Engineer: How does this 69-residue minibinder sit on its target, a fungal-type protein kinase domain-containing protein from Agaricomycetes?

Target sequence: MDSTALGPFIPQKKYQPHTKSDYRRYVDEITLDPSIKFTLQNPNQGGIPLRDALTSRFMRLVGRDDLMFVQRGPSISIRLEWQGYQSWSRQIPTRDFRNPPGPITRAKLAKNVAKSVDRFINEHKDLQLERGADPKWRVGPGYIDIDNLILVELQHVSMGSWQAHLRLAHPIHPMTS

Starting design: QDDDDDDLDAINDAFSPLLQAMANGGGNEEELANAARRALRVVLRSRNPSALAFFRSLMREIYRQYFLQ

Predicted complex (target, then binder):
């Protein structure tokens, strides 16, 4: 029986470039790189479970050995704008110290993003949500944790910053009645 | 080979706090120094020449930021 339904995206605030200038916003959008996707095959799935990335299970990851950030500096910022929490980021290296050394691969990037999300969860598991936030997006044991999350893509949002877009692995409450 | 992946992950993990301190700007020199010391310890124990070269390049970047403009 095929697994089929992924859950919804984690709601995130949009990166907002300067909104008073359509030219600047248009130019910035043109100069940004395309999103980096983490698609699985056999069977097809539009994202990789973060637990699989953490445990180096990449057999189904399309393009797992593709080199990332070949012409970029030594690090990038992974951003989360998770609904109900303050803006958060973590720097990760763009280099891998394998033999021979080189830019990180898509697989290594997925693992580093998964570690970043895991750190975000651990740092916020005991914090109160911002006023007015929807508590169903709360992180931590008994709420959303690393086993519930699928990495879909990294979106280039500014010079060295990439926003991670995540889905829940399963619909939240399919049979709650 | 799988053990080599775990060792590479540890090196990678050690660099993130240093890179974070560098990206946060020069407000906390003690935190930057501590992150650099911790990363260097991991790098030296790893005996990985590429990681050491990367660490050295980060130290040169810190020097440029603090002393050269």
């Amino acid at each position: 029986m095929d697994s089929t339904a992924l859950g919804p995206f984690i709601p995130q605030k949009k990166y907002q470039p300067h909104t008073k200038s359509d030219y600047r916003r248009y130019v910035d959008e043109i100069t940004l790189d395309p999103s980096i996707k983490f698609t699985l095959q056999n069977p097809n799935q539009g994202g990789i479970p973060l637990r699989d990335a953490l445990t180096s299970r990449f057999m189904r990851l399309v393009g797992r050995d593709d080199l990332m950030f070949v012409q970029r500096g030594p690090s990038i910022s992974i951003r989360l704008e998770w609904q109900g929490y303050q803006s958060w980021s973590r720097q990760i290296p763009t280099r891998d110290f394998r033999n021979p050394p080189g830019p990180i691969t898509r697989a290594k990037l997925a693992k580093n993003v998964a570690k970043s999300v895991d750190r975000f969860i651990n740092e916020h598991k005991d914090l109160q949500l911002e006023r007015g936030a929807d508590p169903k997006w709360r992180v931590g044991p008994g709420y959303i944790d690393i086993d519930n999350l699928i990495l879909v893509e990294l979106q280039h949002v500014s010079m060295g910053s990439w926003q991670a877009h995540l889905r829940l692995a399963h619909p939240i409450h399919p049979m709650t009645s | 080979q799988d053990d080599d992946d775990d060792d590479l992950d540890a090196i990678n993990d050690a660099f993130s706090p240093l890179l974070q301190a560098m990206a946060n700007g020069g407000g906390n020199e003690e935190e930057l120094a501590n992150a650099a010391r911790r990363a260097l310890r991991v790098v030296l124990r790893s005996r990985n020449p590429s990681a050491l070269a990367f660490f050295r390049s980060l130290m040169r970047e810190i020097y440029r930021q603090y002393f050269l403009q």

Analyst: Every structure and outcome here is computed, not measured. The binder's first helix runs along the target strand bearing Q91 and P93, while its D9 and D13 pair with lysines on a target helix. Binder L8, I11 and F15, with A51 and F54 from the third helix, surround the target's loop residue F97. All residues we discuss from 74 upward are the target's; lower numbers are the binder's.

Engineer: Take L8R, F54I and L58M. L8 rests against target F97 and R98, F54 against P74, P93, R95 and F97, and L58 against P74. A colleague expects poorer binding than at the start. Do the predictions agree?

Analyst: Yes, far poorer. No reliable pose emerges, so explanations are tentative: arginine may be repelled by R98, and isoleucine lacks phenylalanine's broad face.

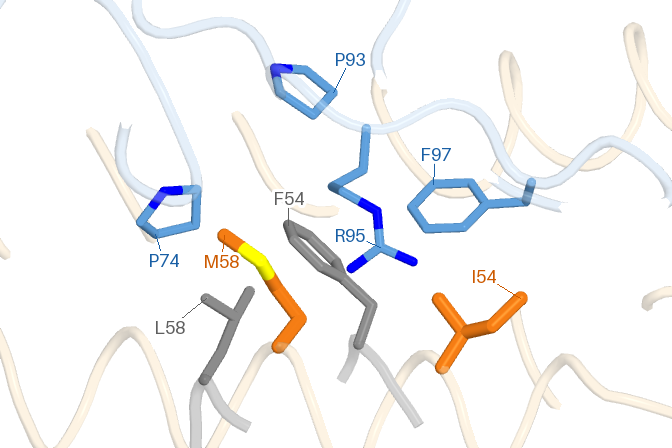
F54I and L58M laid onto the earlier pose near target P74, P93, R95 and F97, with old side chains gray, new ones orange and target residues blue. Only one of the repeated predictions is pictured each time, with dashes for its possible hydrogen bonds; a bond that most other predictions lack is treated as absent in the text.

Engineer: Would N12S, L19R and F54I hurt the grip? N12 touches target P93, L19 lies over S75, Q91 and P93, and F54 spans the prolines, R95 and F97.

Analyst: Yes, predicted binding falls sharply, and the pose changes. S12 meets R90 and hydrogen-bonds to Q91's backbone, R19 keeps only Q91, and I54 touches P74, S75 and P93 but leaves F97. Lost hydrophobic contact may unseat the binder.

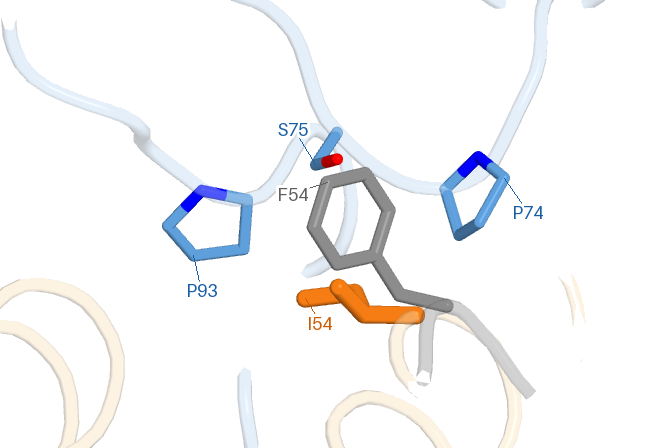
F54I near target P74, S75 and P93, with the old binder laid onto the new pose.

Engineer: Does L19Q with A51V retain, exceed or fall short of the starting design's binding? L19 covers target S75, Q91 and P93; A51 adjoins F97.

Analyst: It is predicted to fall far short, with no dependable placement. Glutamine may be too polar beside P93, or valine may crowd F97.

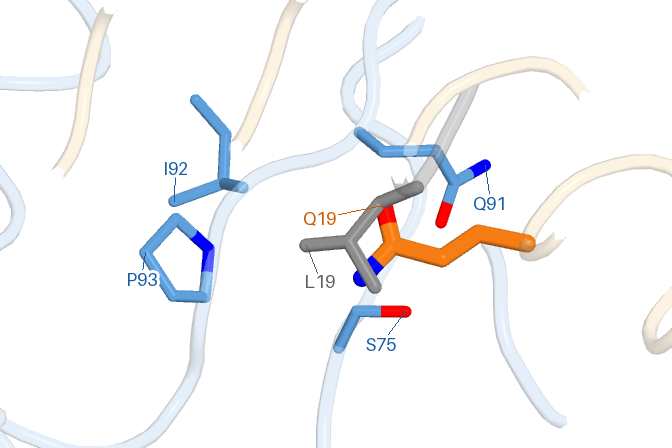
L19Q beside target S75, Q91, I92 and P93.

Engineer: What happens with D13M, F54L and L58Y? D13 forms a salt bridge with target K115, F54 contacts the prolines, R95 and F97, and L58 meets P74.

Analyst: Computed binding gets much weaker, and the arrangement is uncertain. Giving up both a charge pair and the ring at 54 is a plausible cause.

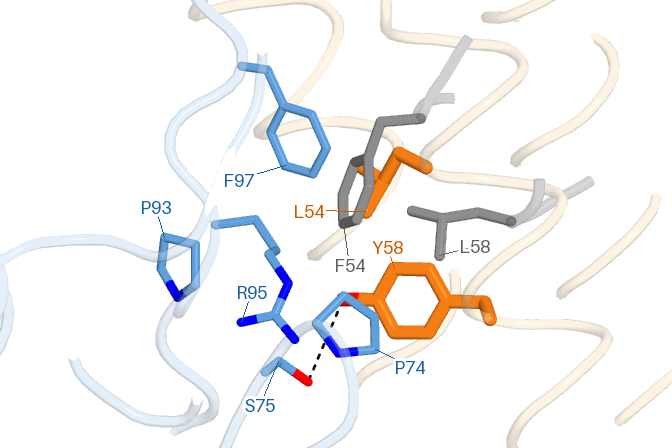
F54L and L58Y near target P74, S75, P93, R95 and F97.

Engineer: P17 has no lasting target contact, and S50 touches target P101. If P17D and S50A were the only differences, would binding stay the same?

Analyst: No, it is predicted to increase, so this design becomes the incumbent. D17 forms salt bridges with R90 and R119, A50 keeps P101, and N12 leaves P93. The new charge pairing may help, as may replacing proline and serine with more helix-friendly residues.

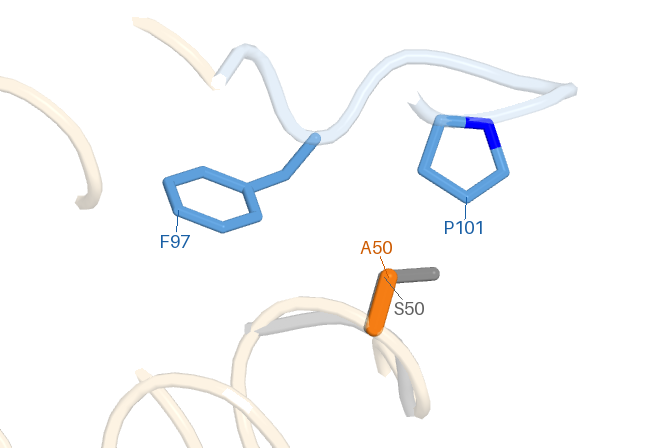
S50A beside target F97 and P101.

Engineer: Building on that, consider A51K, F54M and L58K. A51 adjoins target F97, F54 now contacts P74, P93 and F97, and L58 grazes P74. Is my colleague justified in expecting a loss?

Analyst: Yes, a large predicted loss, with no trustworthy pose. Lysines probably suit this greasy patch on a positively charged surface poorly, and the ring at 54 is gone too.

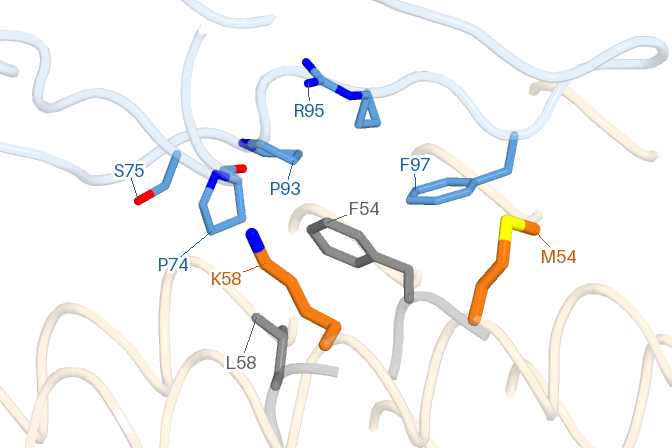
F54M and L58K laid onto the earlier pose near target P74, S75, P93, R95 and F97.

Engineer: Would F15M, Q20Y and F54T weaken the hold? Both phenylalanines touch target F97, while Q20 lies against R90 and hydrogen-bonds to Q91's backbone.

Analyst: Yes, severely in the model, which cannot place the binder with confidence. Stripping aromatic partners from F97 may be responsible, and tyrosine may not reproduce glutamine's hydrogen bond.

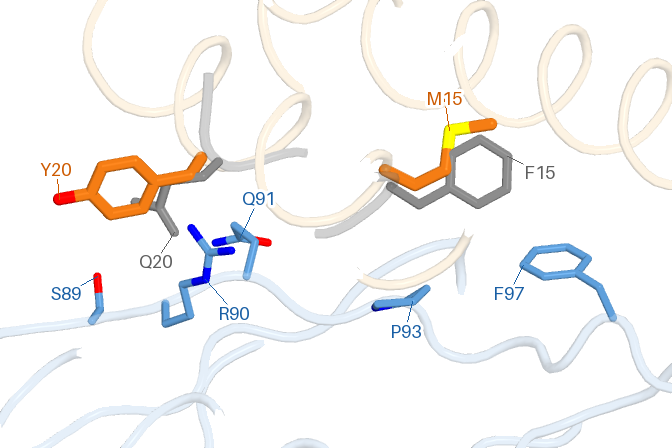
Q20Y and F15M laid onto the earlier pose near target S89, R90, Q91, P93 and F97.

Engineer: D17 pairs with target R90 and R119; L19 covers S75, Q91 and P93. Do D17N and L19I match, beat or trail the incumbent?

Analyst: They trail it in predicted binding. N17 hydrogen-bonds to the same arginines without the charge, I19 loses P93, and D13 settles against K115. Isoleucine's branching may fit the strand less well, though its effect is not isolated.

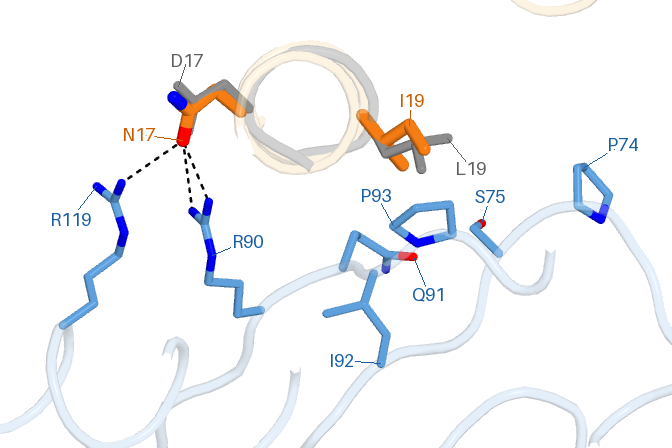
L19I and D17N near target P74, S75, R90, Q91, I92, P93 and R119.

Engineer: What comes of D9E, A51W and L58E? D9 bridges to target K108 and K111, A51 adjoins F97, and L58 skims P74.

Analyst: Expected binding drops steeply. E9 pairs with K111 and K115, and E58 only brushes P74 and R95. W51 touches F97 and hydrogen-bonds to the backbone of F97 and R98, but N48 trades its F97 bond for N99, and F54 slips from P74 toward P101. Tryptophan's bulk may be displacing its neighbours.

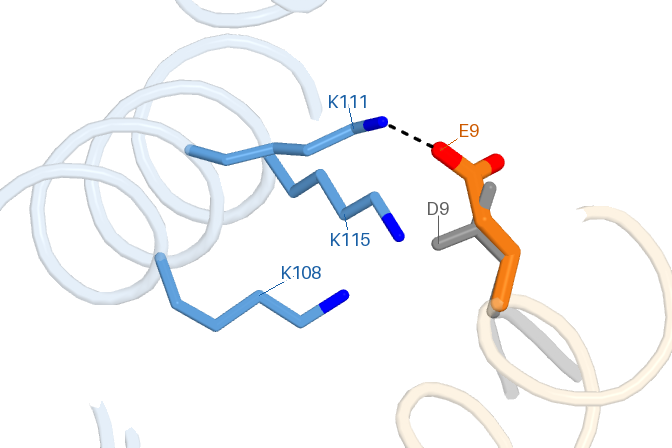
D9E among target K108, K111 and K115.

Engineer: With only D17A, L40R and A51G, would binding be unchanged? D17 pairs with target R90 and R119, L40 has no regular contact, and A51 meets F97.

Analyst: Yes, roughly, by prediction, and the incumbent stays. A17 just grazes R90, G51 just grazes F97, and R40 remains uninvolved. So the salt bridges at 17 look dispensable, and the earlier gain may owe more to removing proline or to S50A.

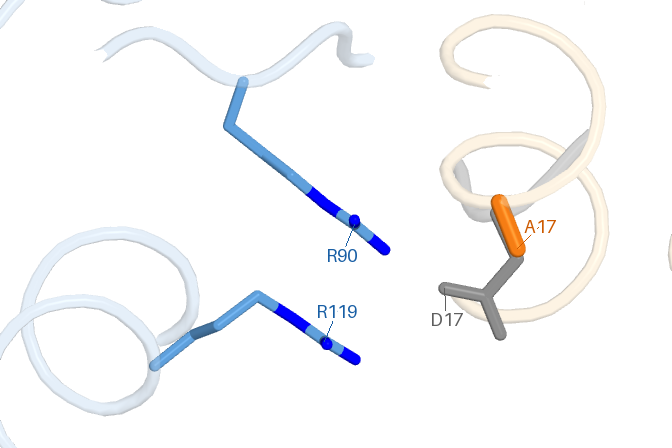
D17A near target R90 and R119.

Engineer: My colleague thinks L8M, D9Y and A50R bind more poorly. L8 contacts target F97 and R98, D9 pairs with K108 and K111, and A50 touches P101. Is that so?

Analyst: Yes, much more poorly in the predictions. M8 keeps only F97, Y9 leans on K115 with no salt bridge, R50 keeps P101, and A51 loses F97. Exchanging an acid for tyrosine while adding arginine probably suits this basic surface badly.

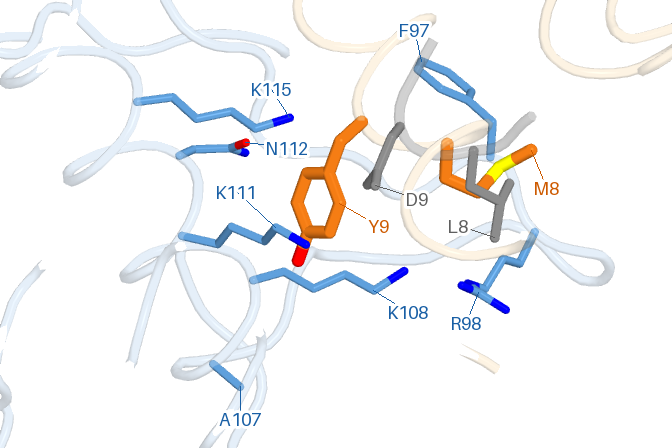
D9Y and L8M near target F97, R98, A107, K108, K111, N112 and K115.

Engineer: Would L8Y, I11M and N12L hurt? L8 and I11 flank target F97, with L8 also on R98; N12 now touches K108 and hydrogen-bonds to N112.

Analyst: Yes, modelled binding weakens. Y8 meets F97 and K108, M11 keeps F97, and L12 touches P93, N112 and K115 without the hydrogen bond. D9 loses its bridge to K108, suggesting that the larger neighbours disturb that pairing.

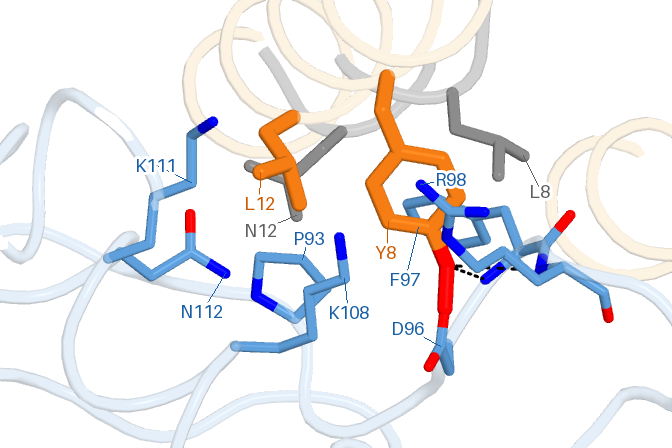
L8Y and N12L near target P93, D96, F97, R98, K108, K111 and N112.

Engineer: Do N12S, E29K and N48S retain, exceed or fall short of the incumbent's binding? N12 hydrogen-bonds to target N112, N48 to F97's backbone, and E29 has no stable contact.

Analyst: They are predicted to retain it, leaving the incumbent in place. S12 hydrogen-bonds to K108, S48 only skims F97, and K29 stays out of contact. A small polar residue seems sufficient at 12, which points to L19R or F54I as the trouble when N12S appeared earlier.

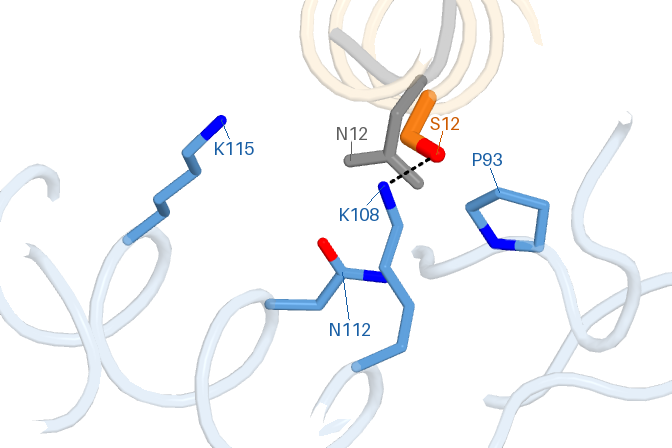
N12S near target P93, K108, N112 and K115.

Engineer: What happens if we choose N12K and F54M? N12 sits by target K108 and N112; F54 covers P74, P93 and F97.

Analyst: Predicted binding is far weaker. K12 touches P93 and F97 and pairs with D96, but lies close to the positive K108. M54 loses P93. Repulsion and the missing ring could each outweigh the new salt bridge.

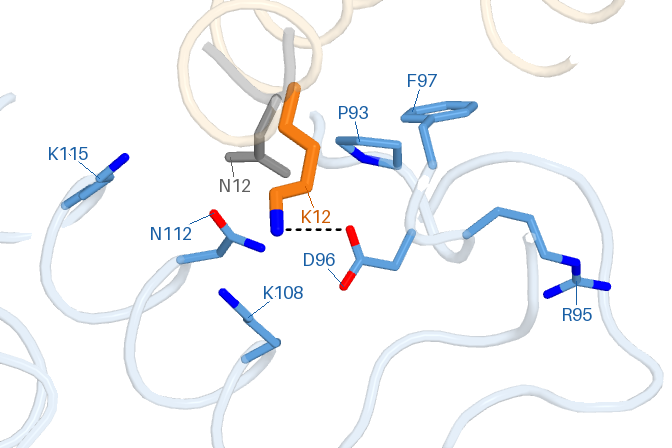
N12K near target P93, R95, D96, F97, K108, N112 and K115.

Engineer: Would binding hold with just N12Y and N48Q? Those asparagines hydrogen-bond to target N112 and F97's backbone, respectively.

Analyst: No, it is expected to decrease. Y12 reaches P93, F97, I104 and K108 and hydrogen-bonds to D96, while Q48 merely brushes F97, R98 and N99. D9 again loses K108. Since shortening both asparagines was tolerated, crowding seems likelier than their lost bonds to explain it.

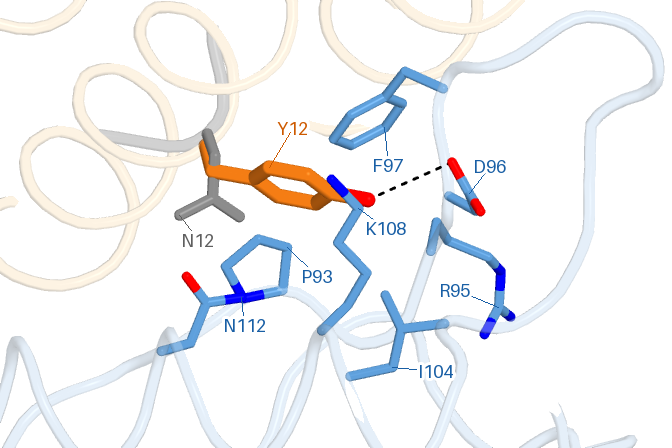
N12Y near target P93, R95, D96, F97, I104, K108 and N112.

Engineer: L8, A51 and F54 all touch target F97, with L8 also on R98 and F54 on the prolines. My colleague expects L8Y, A51L and F54L to bind less well. Do they?

Analyst: Yes, by a wide predicted margin. Y8 spreads over D96, F97, R98 and K108. Both leucines touch F97, but L54 loses P74 and P93, and the backbone hydrogen bonds from S16 to Q91 and N48 to F97 disappear. Redistributing bulk around F97 probably shifts the binder.

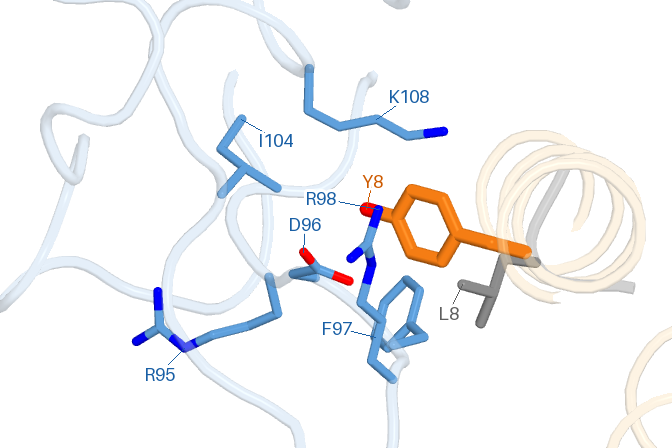
L8Y near target R95, D96, F97, R98, I104 and K108.

Engineer: Would L19F, R38N and P49R hurt the grip? L19 covers target S75, Q91 and P93; R38 and P49 make no consistent contact.

Analyst: No, predicted binding improves, making this the incumbent. F19 keeps leucine's partners and adds P74, and N12 regains P93. N38 and R49 stay out of contact. The ring's wider coverage is the likeliest reason, although the other mutations could act indirectly.

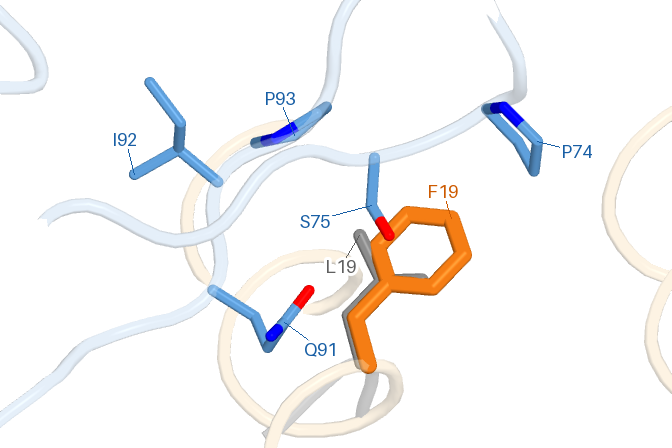
L19F against target P74, S75, Q91, I92 and P93.

Engineer: Which design is best overall?

Analyst: That one, carrying P17D, L19F, R38N, P49R and S50A. Its interface is confidently modelled, and its predicted binding is far better than the starting design's.

Final design: QDDDDDDLDAINDAFSDLFQAMANGGGNEEELANAARNALRVVLRSRNRAALAFFRSLMREIYRQYFLQ

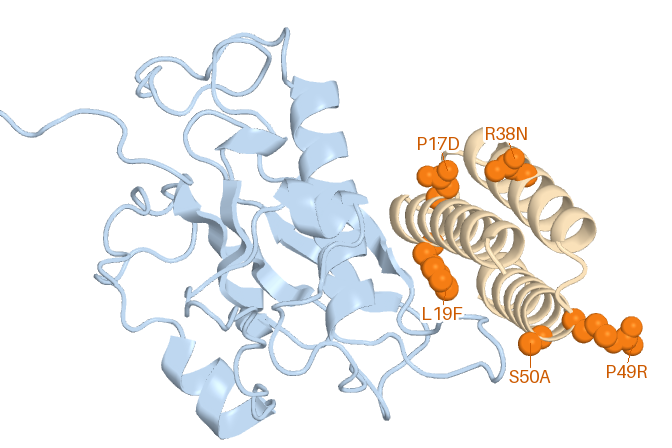
The final complex, with the target pale blue, the binder pale orange and side chains that differ from the start as orange spheres.

Engineer: So what does this target want from a binder?

Analyst: The predictions favor hydrophobic cover for target F97, P74 and P93: phenylalanine at binder positions 19 and 54, supported by L8, I11 and F15, with alanine or glycine at 51. Every design replacing F54 or enlarging A51 fares far worse, though always alongside other mutations.

They also favor keeping D9 and D13 opposite target K108, K111 and K115, a small polar residue at 12, and S16 and Q20 bonded to Q91's backbone. Position 17 accepts aspartate or alanine, and 48 asparagine or serine. They argue against bulk at 12, polar residues at 19 and positive charge facing the target's lysines and arginines. Extra contacts seem to help only when the existing fit survives.